A tryptophan, the only aromatic residue in a largely helical patch, distinguished the site studied on the target, a phasin domain-containing protein from Hyphomicrobiales. The binder was a 72-residue minibinder. All structures and binding outcomes described here were predicted by computation, and none was measured.

The target sequence was: MRQMRSAPVDMCSPALGPDALSAQALAAAHINPHTRLATDYLNHFNEAIMLLDMIPAMPECAEDFLSWQPLSYREHFRQSNFTGRELAIAAYDAADPEIRARFDGLCETLTGILVAIRNAMTETTRDATRLRLAAQASDWLKPLVVQMGGVINGAAAAVAPRVEPQSDADRIMSARL

The starting design was: MEEVVESIIDFIMEVFPDDEDVESFFKKFKKGLNNKEFKKELYKILEEKEKKSISNSKRRKYKVLMRVLKKQ

The predicted pose of the binder on its target:
């Protein structure tokens, strides 16, 4: 038995202490200190969009797109070589619930559209329809990725301090970090 | 969001001339759509377009899409 069992070793050591989520620690890991979200997750969606963008000129890339599978924020970082992956997951779990809900809603919408495109491409035998769908799909998806980036970076909060003080000035104050 | 939804609807209306092709594509397309707010926006815009359309053919297609959306 572990006779070297000293005081509280088998109590759950916190993987990350309170200071691990400090603004300095988050920024050093490329995690937004206010939103506690990382833009690295957008690469997951940008991979699918890049494949869609290539299909009109290179239709054989459709097979690569059809193999793309959605990942949750946590799944993306668990599989990632991103140095701050464990911190990214912890920060996401500690994020402001309202910010996280806005982000998760966009993620669900974007993922849903991508899966819907994949289902439609899988079921159609018409190459012309696949090419038309791929050509249009990028235009649907890119604005949503930009919007997700805005939530991660707090762009609406960063813009607000300059003109009209809002009841959400507290969001704006965190963008000043 | 409204712009993306409108663009999706317009694509479906332009690419598929027949009601049966519209229905078949959209049933497969819908299988990926899990976001309730996105589906509500989609239905709202379809209803608006159906009411404003002077084309009987387009109105039928919009109604087909709305019926597919209602089948949860």
């Amino acid at each position: 038995m572990r006779q070297m069992r000293s005081a509280p070793v088998d109590m759950c050591s916190p993987a990350l202490g309170p200071d691990a989520l400090s603004a300095q620690a988050l920024a050093a890991a490329h995690i937004n200190p206010h939103t506690r979200l990382a833009t690295d997750y957008l690469n997951h969606f940008n991979e699918a969009i890049m494949l869609l963008d290539m299909i009109p000129a290179m239709p054989e890339c459709a097979e690569d797109f059809l193999s793309w599978q959605p990942l949750s924020y946590r799944e993306h970082f668990r599989q990632s070589n991103f140095t701050g992956r464990e911190l990214a997951i912890a920060a996401y779990d500690a994020a402001d619930p309202e910010i996280r809900a806005r982000f998760d809603g966009l993620c669900e919408t974007l993922t849903g559209i991508l899966v819907a495109i994949r289902n439609a491409m899988t079921e159609t035998t018409r190459d012309a329809t696949r090419l038309r769908l791929a050509a249009q799909a990028s235009d649907w998806l890119k604005p949503l990725v930009v919007q997700m980036g805005g939530v991660i970076n707090g762009a609406a909060a960063a813009v607000a301090p300059r003109v009209e003080p809002q009841s959400d000035a507290d969001r704006i104050m965190s963008a000043r970090l | 969001m409204e712009e993306v939804v409108e663009s999706i609807i317009d694509f479906i209306m332009e690419v598929f001339p027949d009601d049966e092709d519209v229905e078949s594509f959209f049933k497969k397309f819908k299988k990926g759509l899990n976001n309730k707010e996105f589906k509500k926006e989609l239905y709202k815009i379809l209803e608006e377009k159906e009411k404003k359309s002077i084309s009987n053919s387009k109105r039928r297609k919009y109604k087909v899409l709305m019926r597919v959306l209602k089948k949860q």

That tryptophan, W140, lay against V4, S7, I8 and F11 of the binder's first helix and F29 of its second. Nearby, the binder's F25, L33 and F38 covered a mostly nonpolar surface formed by the target's T109, I113, A116, A120 and L133. In what follows, residues numbered above 100 belong to the target and all others to the binder. Each variant was made from, and compared with, the incumbent, the best design up to that point.

Scoring S to Y at position 7 together with N to W at position 35 suggested much poorer predicted binding. S7 had formed hydrogen bonds to Q136 and W140, and the loop residue N35 to E108 and T109. Y7 merely leaned against D139 and W140, while W35 found no lasting partner. Either loss of hydrogen bonding could have been responsible.

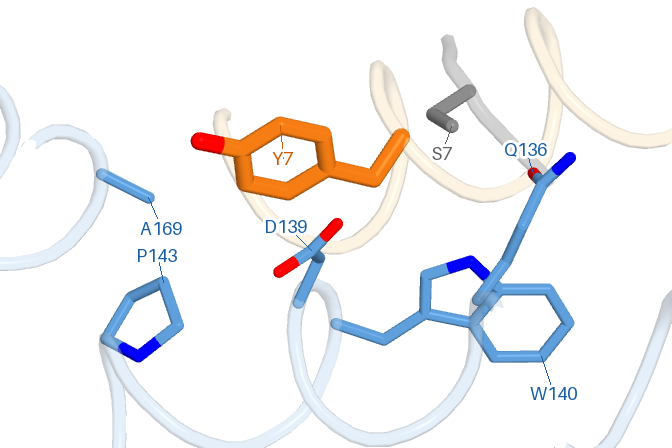
S to Y at position 7, with the old side chain in gray, the new one in orange and target residues, including Q136, D139 and W140, in blue. The close-ups each come from a single predicted structure, whose polar contacts are dashed; some don't hold up in repeat predictions, and the text doesn't count them.

In this binder, F to Y at position 29 greatly reduced predicted binding. F29 had touched both A116 and W140, whereas Y29 kept only A116, and L33 parted from I113. The added hydroxyl was probably ill suited to these nonpolar surroundings.

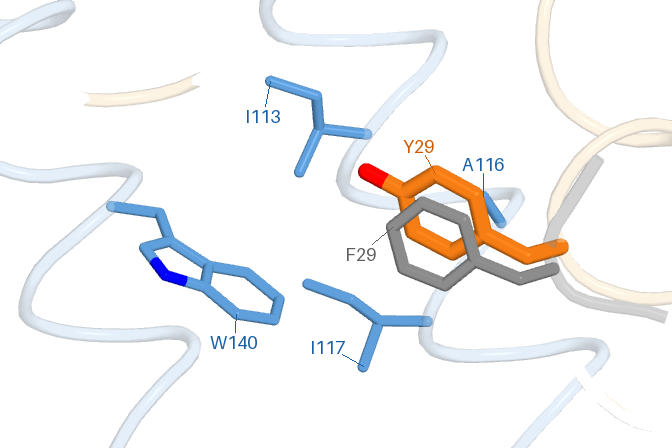
F to Y at position 29, with the target's I113, A116, I117 and W140.

With F to H at position 11 and F to W at position 16, the modelled complex seemed far more loosely bound. F11 had spanned R132, L133, Q136 and W140, but the smaller, more polar histidine reached only Q136 and W140. In the following loop, W16 met T129 just as F16 had. The contacts pointed to position 11, although the substitutions were not separated.

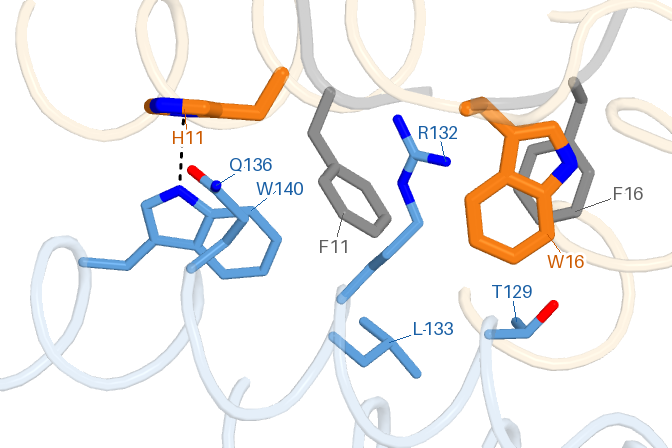
F to H at position 11 and F to W at position 16, with the target's T129, R132, L133, Q136 and W140.

Evaluating F to V at position 11 alone suggested much weaker predicted binding. Valine likewise gave up R132 and L133, while F29 lost W140 and L33 lost I113. A new salt bridge between K28 and E123 did not compensate. The reach of the phenyl ring along the target helix appeared to matter.

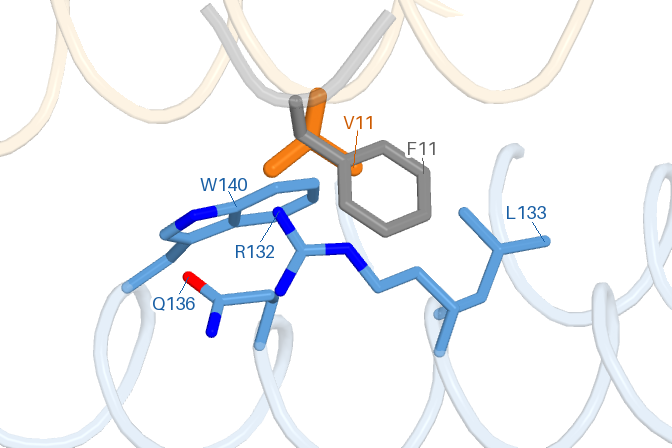
F to V at position 11, beside the target's R132, L133, Q136 and W140.

Substituting V to D at position 4 sharply reduced computed binding. V4 had rested against W140, and with aspartate the binder could no longer be placed reliably. A plausible cause was the cost of stripping water from a carboxylate next to the indole ring.

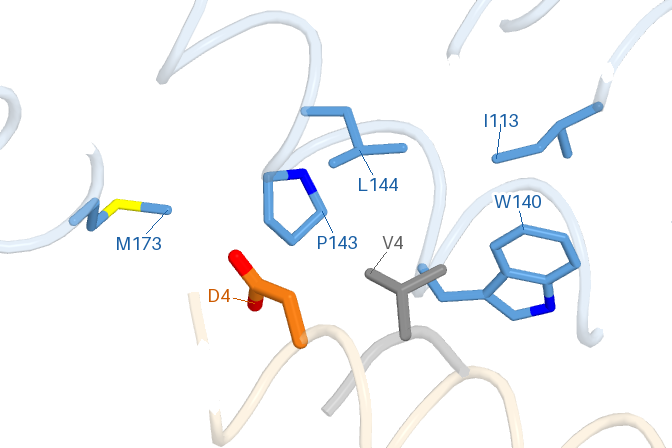
V to D at position 4, with the target's I113, W140, P143 and L144.

With M to Y at position 1 and D to E at position 21, the predicted complex seemed more loosely bound. The terminal M1 had touched T109, whereas Y1 formed a hydrogen bond to it and reached L106 and L144. The loop residue at position 21, previously free of the target, now grazed R126. Although L33 lost A116, the contacts were mostly gains and did not readily explain the decline.

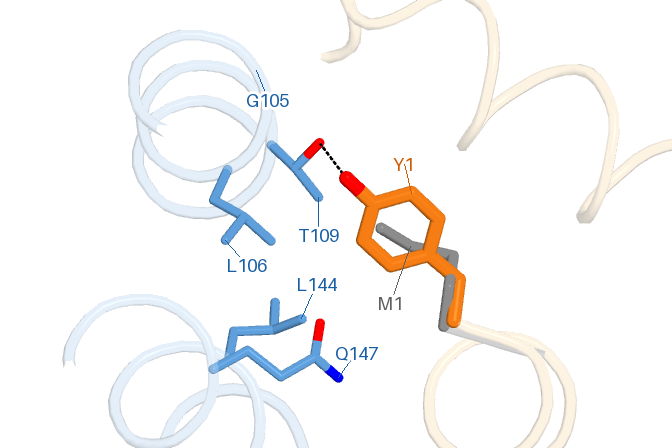
M to Y at position 1, with the target's L106, T109 and L144.

The prediction for V to Y at position 15 with F to W at position 29 indicated far poorer binding. At the end of the first helix, Y15 lay against R132 as valine had. W29 kept A116 but lost W140, and L33 left I113. The resemblance to Y29 suggested, without proving, that the larger ring was at fault.

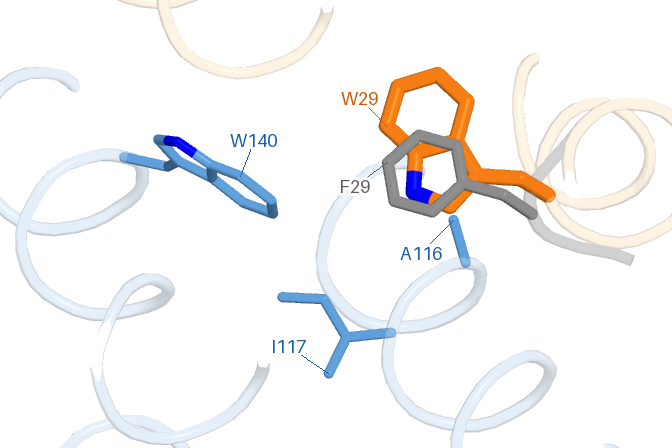
F to W at position 29, with the target's A116, I117 and W140.

In this binder, Q to N at position 72 did not appreciably alter predicted binding. Neither amide, at the binder's C terminus, made a persistent contact with the target, and the starting design remained the incumbent.

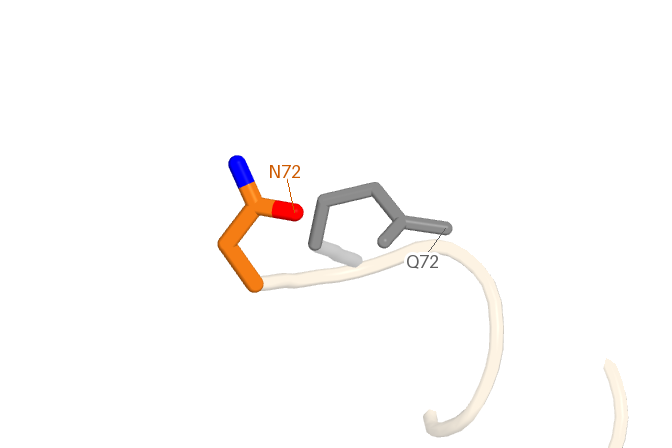
Q to N at position 72, with no target residue near enough to be drawn.

With F to V at position 11 and V to E at position 15, the modelled complex seemed less tightly bound. V11 lacked the contact with L133, F29 lost W140, and N35 lost its hydrogen bond to E108. E15, however, added a salt bridge to R132, which also stayed in touch with V11. The decline was smaller than with V11 alone, so the glutamate appeared to offset part of the damage.

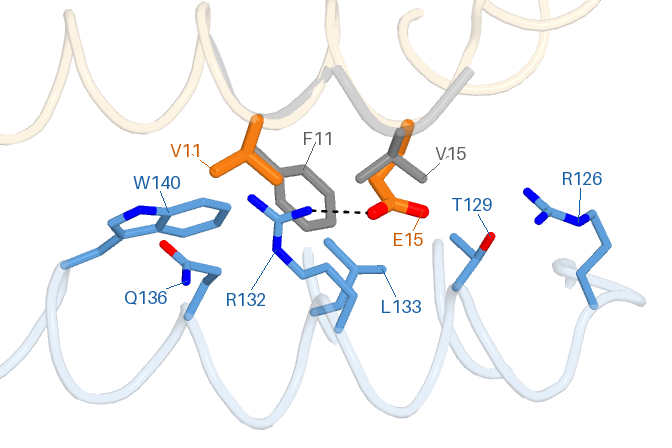
F to V at position 11 and V to E at position 15, with the target's R132, L133, Q136 and W140.

Scoring L to K at position 33 suggested much poorer predicted binding. From the loop after the second helix, L33 had covered I113 and A116, and with lysine no dependable binding arrangement emerged. Those hydrocarbon side chains presumably offered nothing to stabilize a charge.

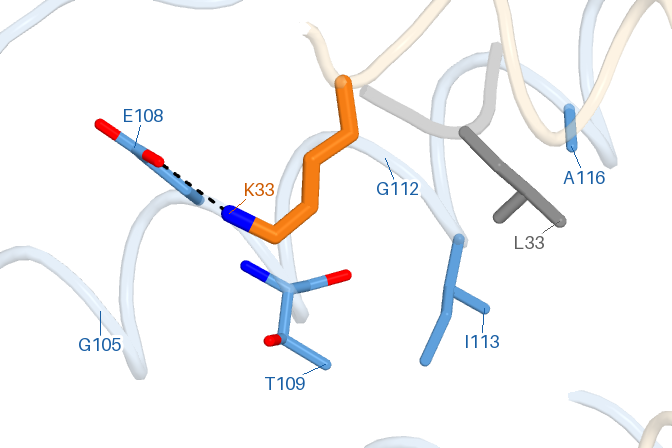
L to K at position 33, with the target's T109, G112, I113 and A116.

Combining F to I at position 25 with F to W at position 29 greatly reduced computed binding. F25, in the second helix, had bridged A120 and L133, whereas I25 only brushed E123. W29 this time retained A116 and W140 and added I117 and L133, while L33 exchanged A116 for G112. The wider reach of tryptophan apparently could not replace the fit of the paired phenylalanines.

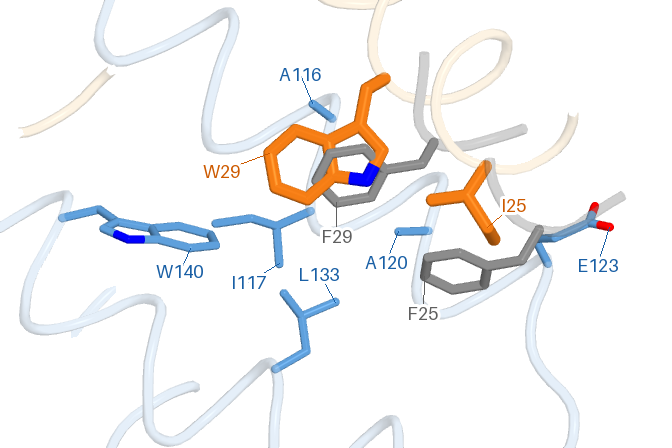
F to W at position 29 and F to I at position 25, with the target's A116, I117, A120, E123, L133 and W140.

With N to F at position 35, the predicted complex seemed far more loosely bound. The ring settled against G105, E108 and T109 but could not reproduce the hydrogen bonds of asparagine to E108 and T109. Consistent with the earlier W35 variant, this polar edge seemed to prefer a polar partner.

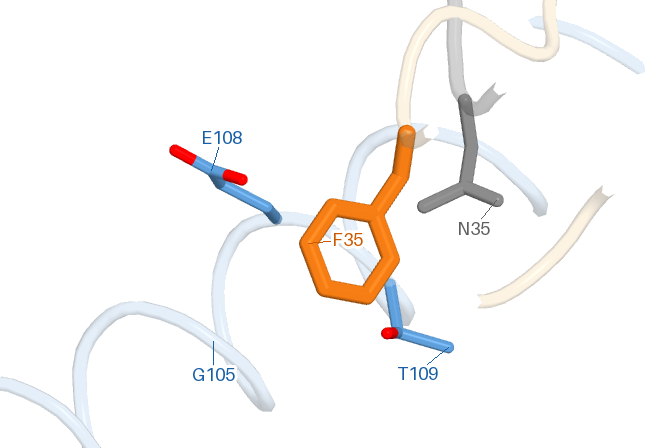
N to F at position 35, beside the target's G105, E108 and T109.

Evaluating V to I at position 4 with F to L at position 16 suggested better predicted binding, and this variant became the incumbent. The longer I4 kept W140 and extended to L144, while L16 only skimmed T129 and R132 where F16 had rested on T129. The binder also shifted, so that D19 formed a salt bridge with R126, F25 gained T129 and F29 gained I117, although K28 left E123. Fuller nonpolar coverage and the new seating may both have helped, but neither substitution could be credited alone.

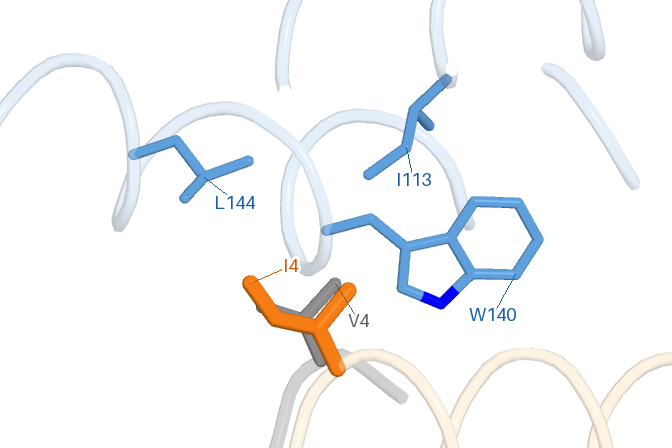
V to I at position 4, with the target's I113, W140 and L144.

In the new incumbent, L to K at position 16 greatly reduced predicted binding. Lysine lost even the light contacts of leucine, and V15 parted from R132, F25 from L133 and M1 from T109, despite a new salt bridge between K28 and E123. A positive charge near R132 may have unsettled the loop and its neighbours.

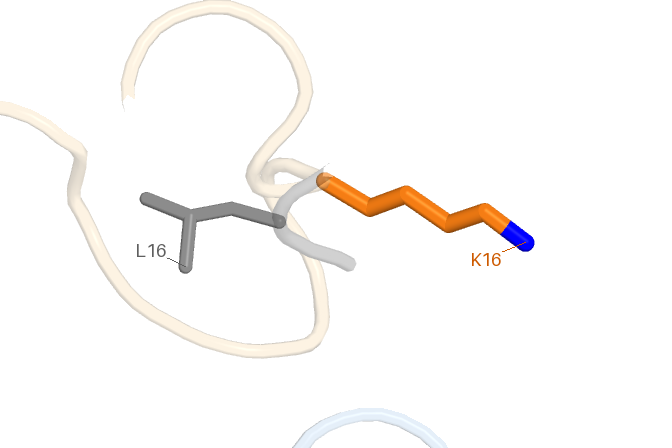
L to K at position 16, with the old binder laid onto the new pose and no target residue close enough to be drawn.

With I to V at position 4 and F to V at position 29, the modelled complex seemed much more loosely bound. V4 still met W140 and L144 and added P143, but V29 kept only A116, giving up I117, A120 and W140. The salt bridge from D19 to R126 also vanished. An underfilled space at position 29 was the likelier cause, though the reversion may have contributed.

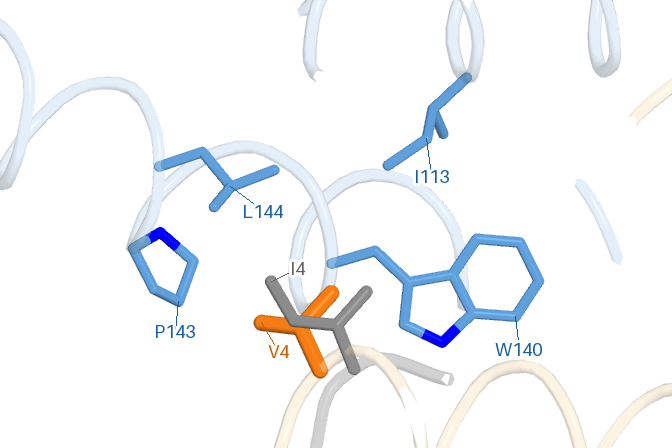
I to V at position 4, with the target's I113, W140, P143 and L144.

The prediction for K to N at position 28 with G to Y at position 32, both in the second helix, indicated far poorer binding. N28 traded the hydrogen bond of lysine to T125 for contact with N119. G32 had sat lightly against G112, V115, A116 and N119, and Y32 pressed on G112 and V115. The binder moved, separating D19 from R126, F25 from T129 and F29 from I117, perhaps because the ring lacked room.

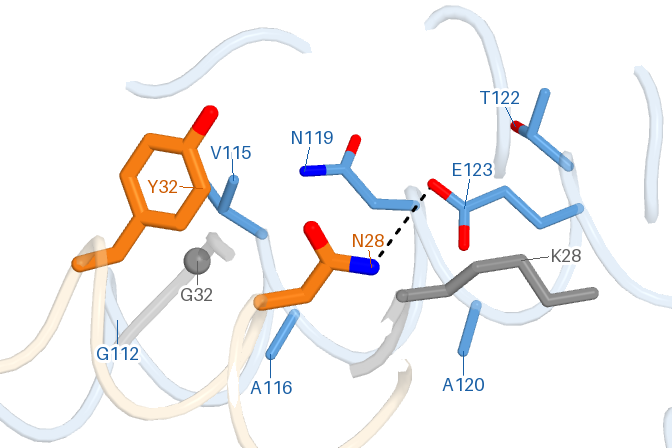
G to Y at position 32 and K to N at position 28, with the target's G112, V115, A116 and N119.

In this binder, E to R at position 2 with K to E at position 71 boosted predicted binding, and both were carried forward. These charge reversals lay near the chain ends, and neither position engaged the target steadily before or after. The contacts therefore did not explain the gain.

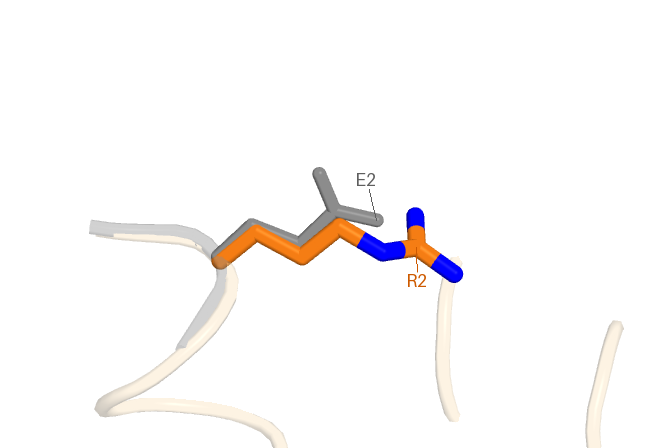
E to R at position 2, with the old binder laid onto the new pose and no target residue near enough to appear.

With N to T at position 34, the modelled complex seemed more tightly bound, and the substitution was kept. N34, in the loop between L33 and N35, had no stable target contact, and T34 only grazed E108. The branched threonine may have steadied the loop, since so faint a contact hardly accounted for the improvement.

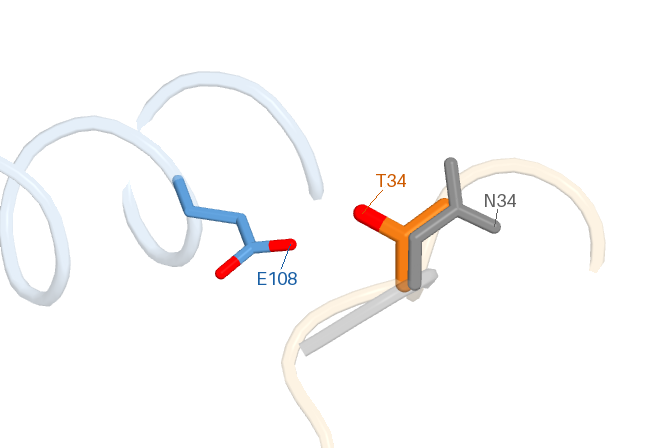
N to T at position 34, with the target's E108.

This last variant was the best overall and was predicted to bind far better than the starting design, from which it differed by R2, I4, L16, T34 and E71. Its interface was modelled with confidence, and its sequence was: MREIVESIIDFIMEVLPDDEDVESFFKKFKKGLTNKEFKKELYKILEEKEKKSISNSKRRKYKVLMRVLKEQ

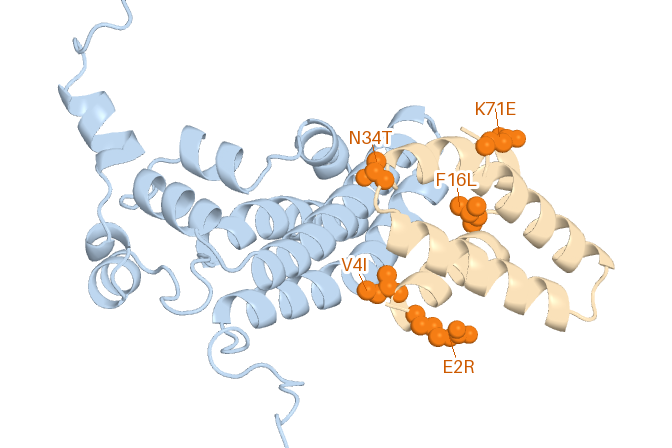
The whole final complex, with the target in pale blue, the binder in pale orange and the side chains that differ from the start as orange spheres.

Taken together, the predictions favored a closely fitted nonpolar core with polar partners at its edge. The core comprised an aliphatic residue at position 4 against W140 and L144, phenylalanine at position 11 spanning R132 to W140, phenylalanines at positions 25 and 29 over A116, I117, A120, L133 and W140, and leucine at position 33 on I113 and A116. At the edge, the favored design kept hydrogen bonds from S7 to W140 and from N35 to E108, a salt bridge from D19 to R126, leucine at position 16 and glycine at position 32. The predictions disfavored aspartate at position 4, lysine at position 16 or 33, a smaller side chain at position 11, a hydroxyl on the ring at position 29 and an aromatic residue at position 35. Bulk at position 7 or 32, isoleucine at position 25 and other replacements at position 29 also appeared unfavorable, although that evidence came only from paired substitutions.